# Fitting an antibody to a helical site on pullulanase

A surface that mixes hydrocarbon with charge poses two problems at once: a binder must cover the nonpolar side chains closely, and it must offer polar groups partners to replace the water they lose. This site on a Succinivibrionaceae pullulanase, possibly a single domain of the enzyme, sets leucine, alanine and methionine among histidine, arginine, lysine and aspartate.

Target sequence: MNSTKKMMITSVAAVFLLSSCSSNNAPVASLVPGGFSINEKAVYLRGEMNDYEVSESYRLRKDDEDTYCTVATLRADWAPYKFKFADADWSDGSNFGYRNPPGILHEGSAPVELSANSKFEEISFYPKSDGVYRFCLIKDDNRFFASVQKTSHRSLLSMAQLMKLSKAN

Starting antibody Fv: VH: EVQLQESGPGLVKPSQSLSLTCTVTGYSIDDYDMLNWLRQLPGNKLEWMGYIFLFDITLYNPSLKRRISITRDTSKNQFFLQLNSVTTEDTATYYCARSEYDDGPTKMYWGQGTSVTVSS VL: DIQMTQTTSSLSASLGDRVTISCRASQDIDDELNWYQQKPDGTVKLLIYYADNLESGVPSRFSGSGSGTDYSLTISNLDQDDIATYFCQQDEDFPLTFGGGTKLEIK

The predicted pose of the binder on its target:
Amino acid sequence: MNSTKKMMITSVAAVFLLSSCSSNNAPVASLVPGGFSINEKAVYLRGEMNDYEVSESYRLRKDDEDTYCTVATLRADWAPYKFKFADADWSDGSNFGYRNPPGILHEGSAPVELSANSKFEEISFYPKSDGVYRFCLIKDDNRFFASVQKTSHRSLLSMAQLMKLSKAN
Amino acid sequence: EVQLQESGPGLVKPSQSLSLTCTVTGYSIDDYDMLNWLRQLPGNKLEWMGYIFLFDITLYNPSLKRRISITRDTSKNQFFLQLNSVTTEDTATYYCARSEYDDGPTKMYWGQGTSVTVSS
Amino acid sequence: DIQMTQTTSSLSASLGDRVTISCRASQDIDDELNWYQQKPDGTVKLLIYYADNLESGVPSRFSGSGSGTDYSLTISNLDQDDIATYFCQQDEDFPLTFGGGTKLEIK
């Protein structure tokens, strides 16, 4: 059933942090290979884009103060994509889903508030076009939010450039 | 000297899949390489088809309507194009290319090109 | 998609001439513009990247210029080896797109 989606989904973990003023409202890209953890547990993007896989490619990484992101390739004709941010074991305190229904994100939507003790509250995201999308968990004091934005070409290249330099050194 | 060489069948029937291989010599490809497929349609129409990149992330030209798949095998120093459900409008010269992005802007270094005809 | 336009599809000139090939983008591409040379045998080589940077090994009689939406490739002192089709390509946004090409012939 979802085998076609699996053929489209790639294992990518990246953080964009180079410019807050990019022309496409894309986040600043930065290579931040370190992971995001809650209670010493790594937190991942887990959803239909990756069959809920636990993988370093989908681990959330620091993008900015209190913002933790990763990327995934999405197809517009497969919308919506259901997802959560969660640790490998779906543990209380690190299993993030929407706090209040309906848990829907469109491009340009305000962030969706999350509960860290979710069970079935998957967020639905509707990409408008094929491309690479940046999925972010945002921490604001004791509250958490999810946002999704399409990654610009320039931001993706800047991320890769920094990661390549980091690996070589 | 880095070289890219396309290979595959030169003739494919309509409704079948086109499969091409790009073999890289003089350079060992890894996960950080941006590896592209392009084609030149009749009338000098160059079209970027897509790439495979960091952590197998792929990005495809929307014009190809979900018919495209790009994969790679770094152990063989190769990457691949599959184009499904071909028609005569897919008759073209196909190129593979490696992008460099170390200086910020991207630059493509092209393979030799291989001619593919889609015909009954 | 960003459309790239080369209004001149073919150009005929004499050895030693100077020619200019124009390329226009449908929106500002912030100098993310490359020029490629395609020889008659189908071989494609990078000439200019980021609007005006000469690729290593390319003769200095090739130069690029322009900004915003309007870009040019200039070839000075035309040589027989310059018989080719020249393509501009934008690298600002996906999908990456090419101009329609300008075929250069030597009289």

All structures and outcomes here come from computation, and none from experiment. Residues are numbered sequentially along each chain, with antibody positions marked heavy or light. Each candidate is compared with its parent, the best design so far.

## Heavy M34F

Heavy M34F, in CDR-H1, is expected to reduce affinity sharply. The methionine rests against target L157, whereas the phenylalanine candidate cannot be placed reliably on the target. A rigid ring may not fit where a flexible chain does.

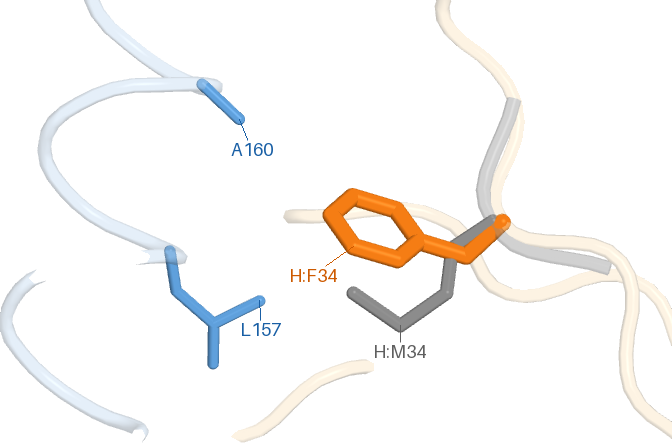
Heavy M34F is overlaid on the parent's pose near target L157 and A160, with the old side chain gray, the new one orange and target residues blue. Each close-up shows one of several predicted models, with close polar atoms joined by dashes; the description keeps to bonds found in a majority of the models.

## Heavy Y51H

In CDR-H2, heavy Y51H is predicted to be deleterious. The tyrosine only grazes target L156, yet histidine leaves the binding mode uncertain. So slight a contact does not explain the loss.

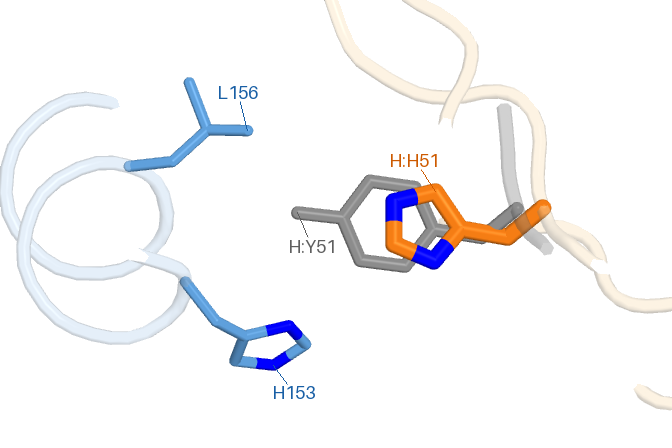
Heavy Y51H is shown with target H153 and L156.

## Heavy F55S

A large drop in affinity is expected from heavy F55S. This CDR-H2 phenylalanine lies against target M163, and with serine no dependable complex emerges. A small hydroxyl side chain probably cannot replace the ring's nonpolar contact with methionine.

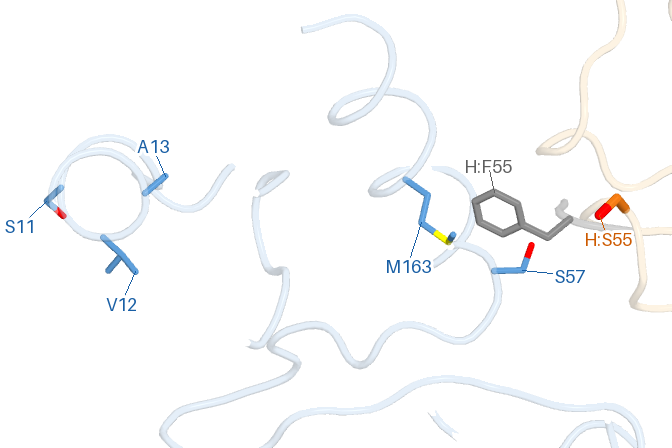
Heavy F55S appears with target residues including S57 and M163.

## Heavy L59Y

Heavy L59Y, also in CDR-H2, is predicted to be strongly deleterious. Leucine just brushes target G131, and the tyrosine candidate has no well-defined placement. The longer side chain may crowd the target, though the contacts do not establish this.

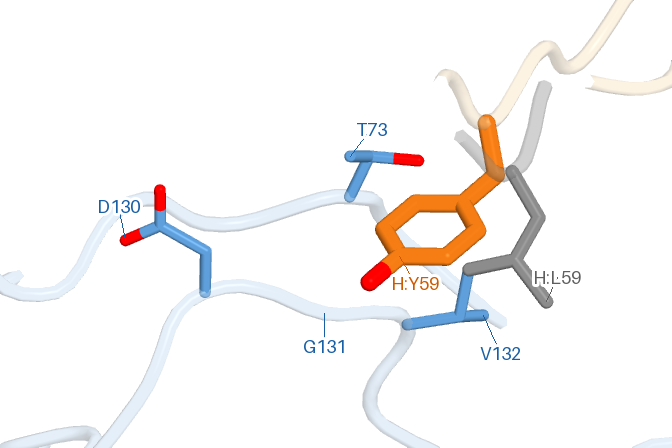
Heavy L59Y is drawn beside target T73, D130, G131 and V132.

## Heavy L54F

Heavy L54F is expected to enhance affinity. The CDR-H2 leucine touches target A160 and M163. In a shifted pose, phenylalanine keeps both and adds target L156 and M159. Residues three or four apart share a face of a helix, and the broader ring plausibly covers more of this nonpolar face. This candidate becomes the parent.

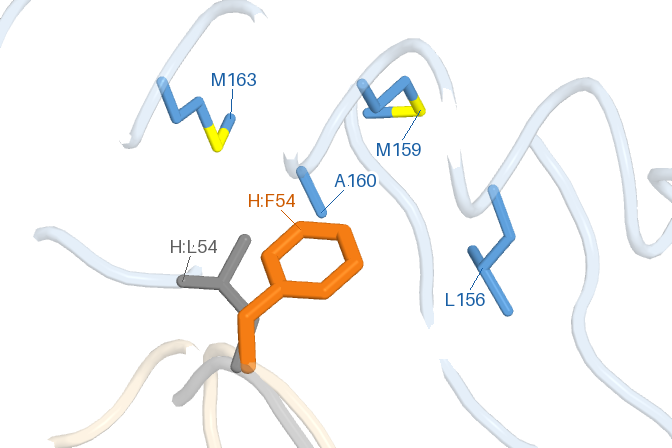
Heavy L54F is shown with target L156, M159, A160 and M163.

## Heavy P105E

In CDR-H3, heavy P105E is predicted to be neutral. Neither residue makes a persistent target contact. Elsewhere, heavy D102 and D103 gain hydrogen bonds to target Q161 as heavy Y101 loses one. Heavy D102 also gives up its salt bridge to target K164, and heavy R66 its packing against target D77. These changes may roughly cancel, and the parent is retained.

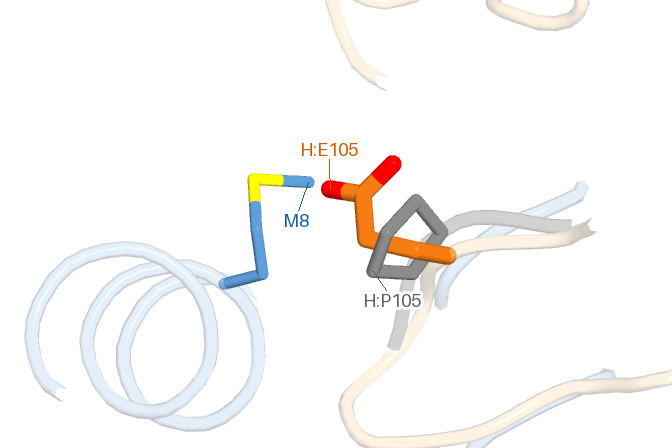
Heavy P105E appears with target M8, with the parent overlaid on the candidate's pose.

## Heavy I57V

Heavy I57V is expected to reduce affinity greatly. The CDR-H2 isoleucine contacts target V71, while valine, one carbon smaller, meets target V132 instead. The antibody shifts, bringing heavy Y51 against target H153 and light D31 against target M1. Valine may be too short to fill the space beside these strands, and the new contacts apparently do not compensate.

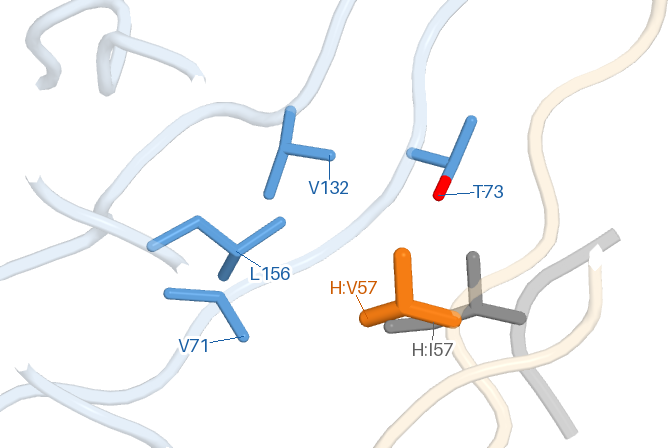
Heavy I57V is drawn with target V71, T73, V132 and L156.

## Light F94E

Light F94E, in CDR-L3, is predicted to be beneficial. Phenylalanine leans on target H153, and glutamate preserves that contact while adding a hydrogen bond. As the pose adjusts, light D91 gains a backbone hydrogen bond to the same histidine. The polar imidazole seems to prefer a partner that can hydrogen-bond. The mutation joins heavy L54F in the parent.

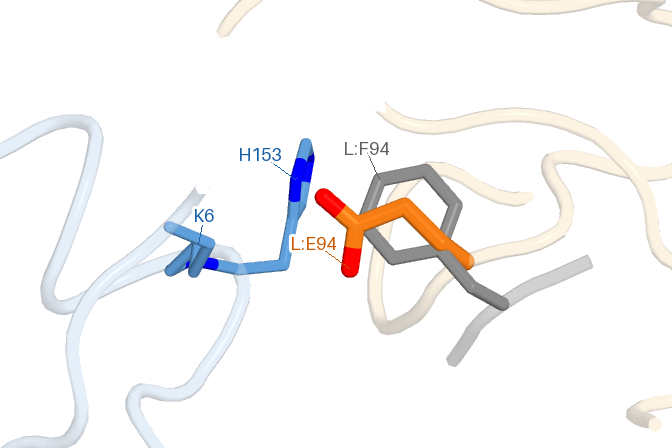
Light F94E is shown with target K6 and H153.

## Light E92D

Reduced affinity is expected for light E92D. The CDR-L3 glutamate lightly touches target H153 and R154, while aspartate skims only H153. The backbone hydrogen bond between light D91 and that histidine also disappears. Since charge is conserved, shorter reach or altered loop geometry is the likelier cause.

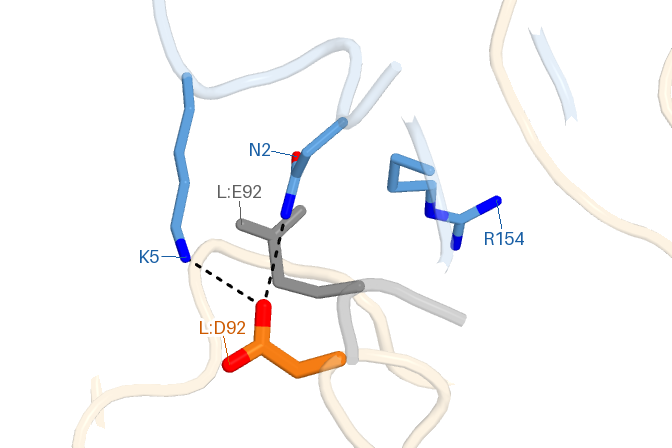
Light E92D appears with target N2, K5 and R154.

## Heavy F54N

Heavy F54N is predicted to be highly deleterious. In the parent, the ring spans target V71, L156, M159, A160 and M163. Asparagine, in a displaced pose, makes only a glancing contact with target S57. Together with the leucine comparison, this suggests that the position rewards a large nonpolar surface.

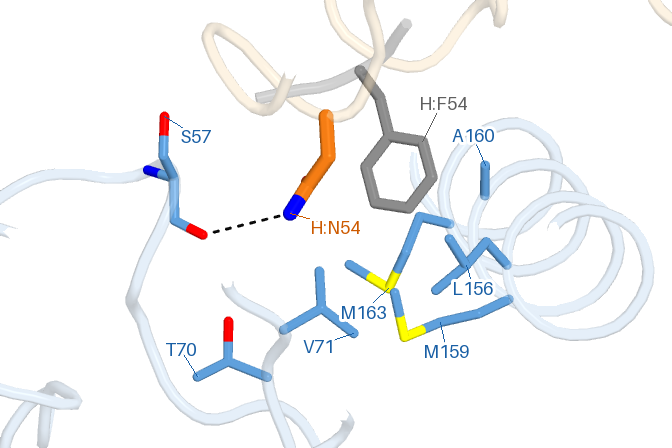
Heavy F54N is drawn with target residues including S57, V71, L156, M159, A160 and M163.

## Heavy F55L

Heavy F55L is expected to reduce affinity severely. Phenylalanine now contacts target S57 and M163, and leucine yields no trustworthy arrangement. Because both serine and leucine fare badly, hydrophobicity alone seems insufficient here: the ring's size or flatness probably matters.

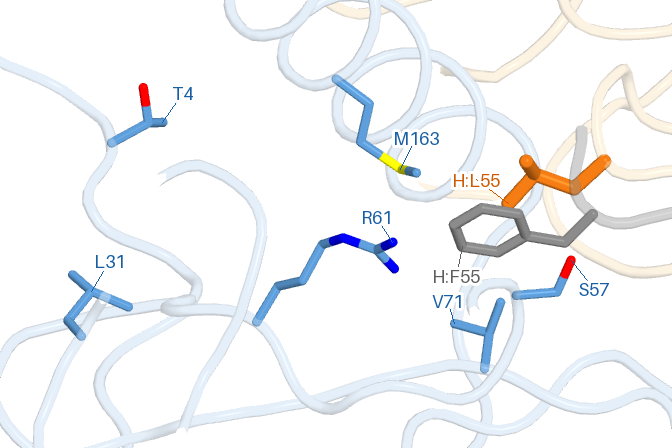
Heavy F55L is shown with target residues including S57, R61, V71 and M163.

## Heavy I57L/P105E

Together, heavy I57L/P105E are expected to enhance affinity. At heavy position 57, leucine retains isoleucine's contact with target V132 and exchanges target V71 for A72. At heavy position 105, where proline had no lasting partner, glutamate forms a salt bridge with target R154.

The pose also moves. Heavy D30 pairs with target K164, heavy Y32 reaches target A160, and heavy M34 meets target H153. Meanwhile heavy Y101 leaves target A160 and K164, and heavy D102 loses a backbone hydrogen bond to target Q161.

The bridge to R154 is an attractive explanation, but heavy P105E alone is neutral in an earlier parent and heavy I57L is untested alone, so neither can take the credit. Both are carried forward.

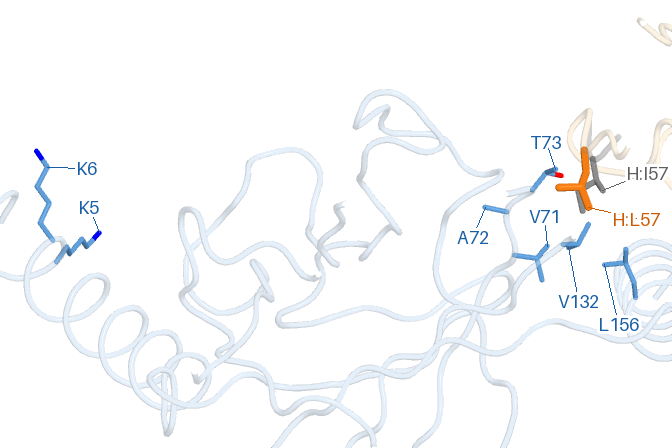
Heavy I57L appears with target residues including V71, A72, T73 and V132.

## Heavy L57Y/light L96T

The combination heavy L57Y/light L96T is predicted to be strongly deleterious. The heavy leucine sits against target A72 and V132, and the light leucine, in CDR-L3, against target H153. With both replaced, no convincing complex is found. Tyrosine may be too bulky, or threonine may cover the histidine poorly, but the effects cannot be separated.

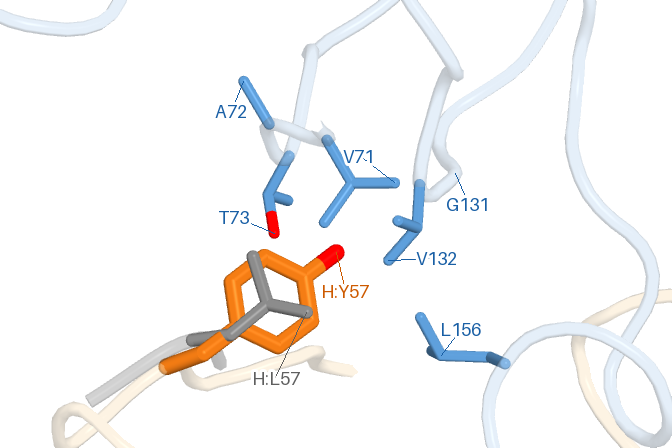
Heavy L57Y is overlaid on the parent's pose near target residues including V71, A72 and V132.

## Heavy Y27G/light D93L

Heavy Y27G/light D93L is predicted to be neutral. In CDR-H1, glycine loses tyrosine's faint contact with target K164. In CDR-L3, leucine trades aspartate's salt bridge to target K150 for marginal contacts with target T151 and S152.

Target H153 gains packing from heavy T106 and a backbone hydrogen bond with light E92, but loses heavy Y51, while heavy Y32 leaves target A160. Gains may offset losses, and neither mutation is kept.

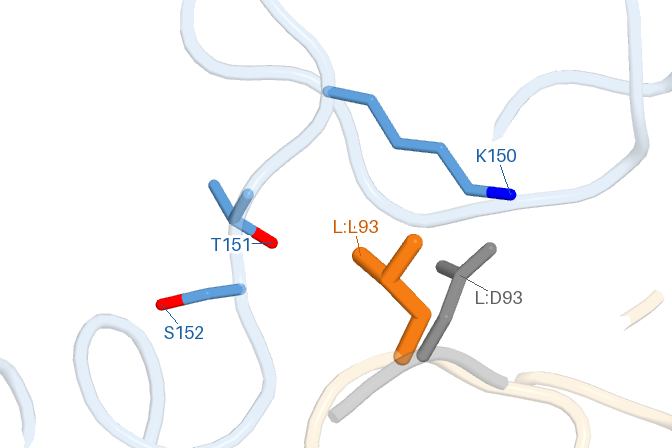
Light D93L is drawn with target K150, T151 and S152.

## Heavy L54F/I57L/P105E with light F94E

The best design overall carries these four mutations and is expected to have much higher affinity than the starting antibody.

Final sequence: VH: EVQLQESGPGLVKPSQSLSLTCTVTGYSIDDYDMLNWLRQLPGNKLEWMGYIFFFDLTLYNPSLKRRISITRDTSKNQFFLQLNSVTTEDTATYYCARSEYDDGETKMYWGQGTSVTVSS VL: DIQMTQTTSSLSASLGDRVTISCRASQDIDDELNWYQQKPDGTVKLLIYYADNLESGVPSRFSGSGSGTDYSLTISNLDQDDIATYFCQQDEDEPLTFGGGTKLEIK

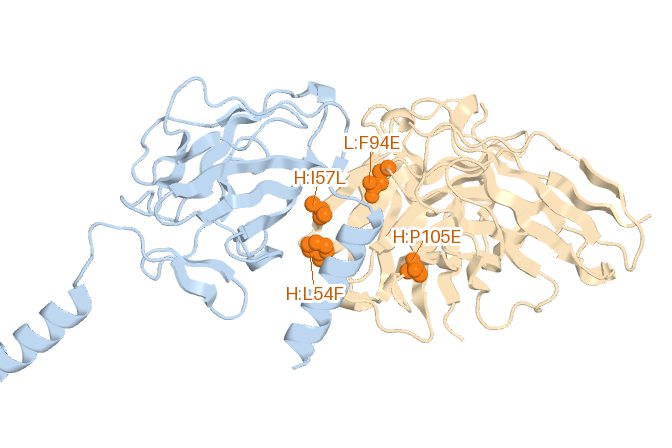
The final complex shows the target in pale blue, the antibody in pale orange and the mutated side chains as orange spheres.

## What this target wants from a binder

The predictions favor an aromatic center in CDR-H2. Heavy F53, F54 and F55 together cover the target's nonpolar helical surface from L156 to M163, and substitutions support phenylalanine at the latter two positions. Beside them, the favored design has a flexible methionine at heavy 34, tyrosine at heavy 51, and medium-sized aliphatic leucines at heavy 57 and 59.

Around that center, the models favor polar partners. Light E94 hydrogen-bonds to target H153, heavy E105 and light E32 pair with target R154, heavy D30 with target K164, and heavy R66 with target D77 and D130. Among these, only light E94 has a predicted benefit isolated by a single mutation.

The predictions argue against removing the rings at heavy 54 or 55, shortening heavy 57 or light 92, putting histidine at heavy 51, or introducing aromatic bulk at heavy 34 or 59. They favor broad rings over the nonpolar helix, closely fitted aliphatic chains alongside, and carboxylates with enough reach for the histidine and its basic neighbors.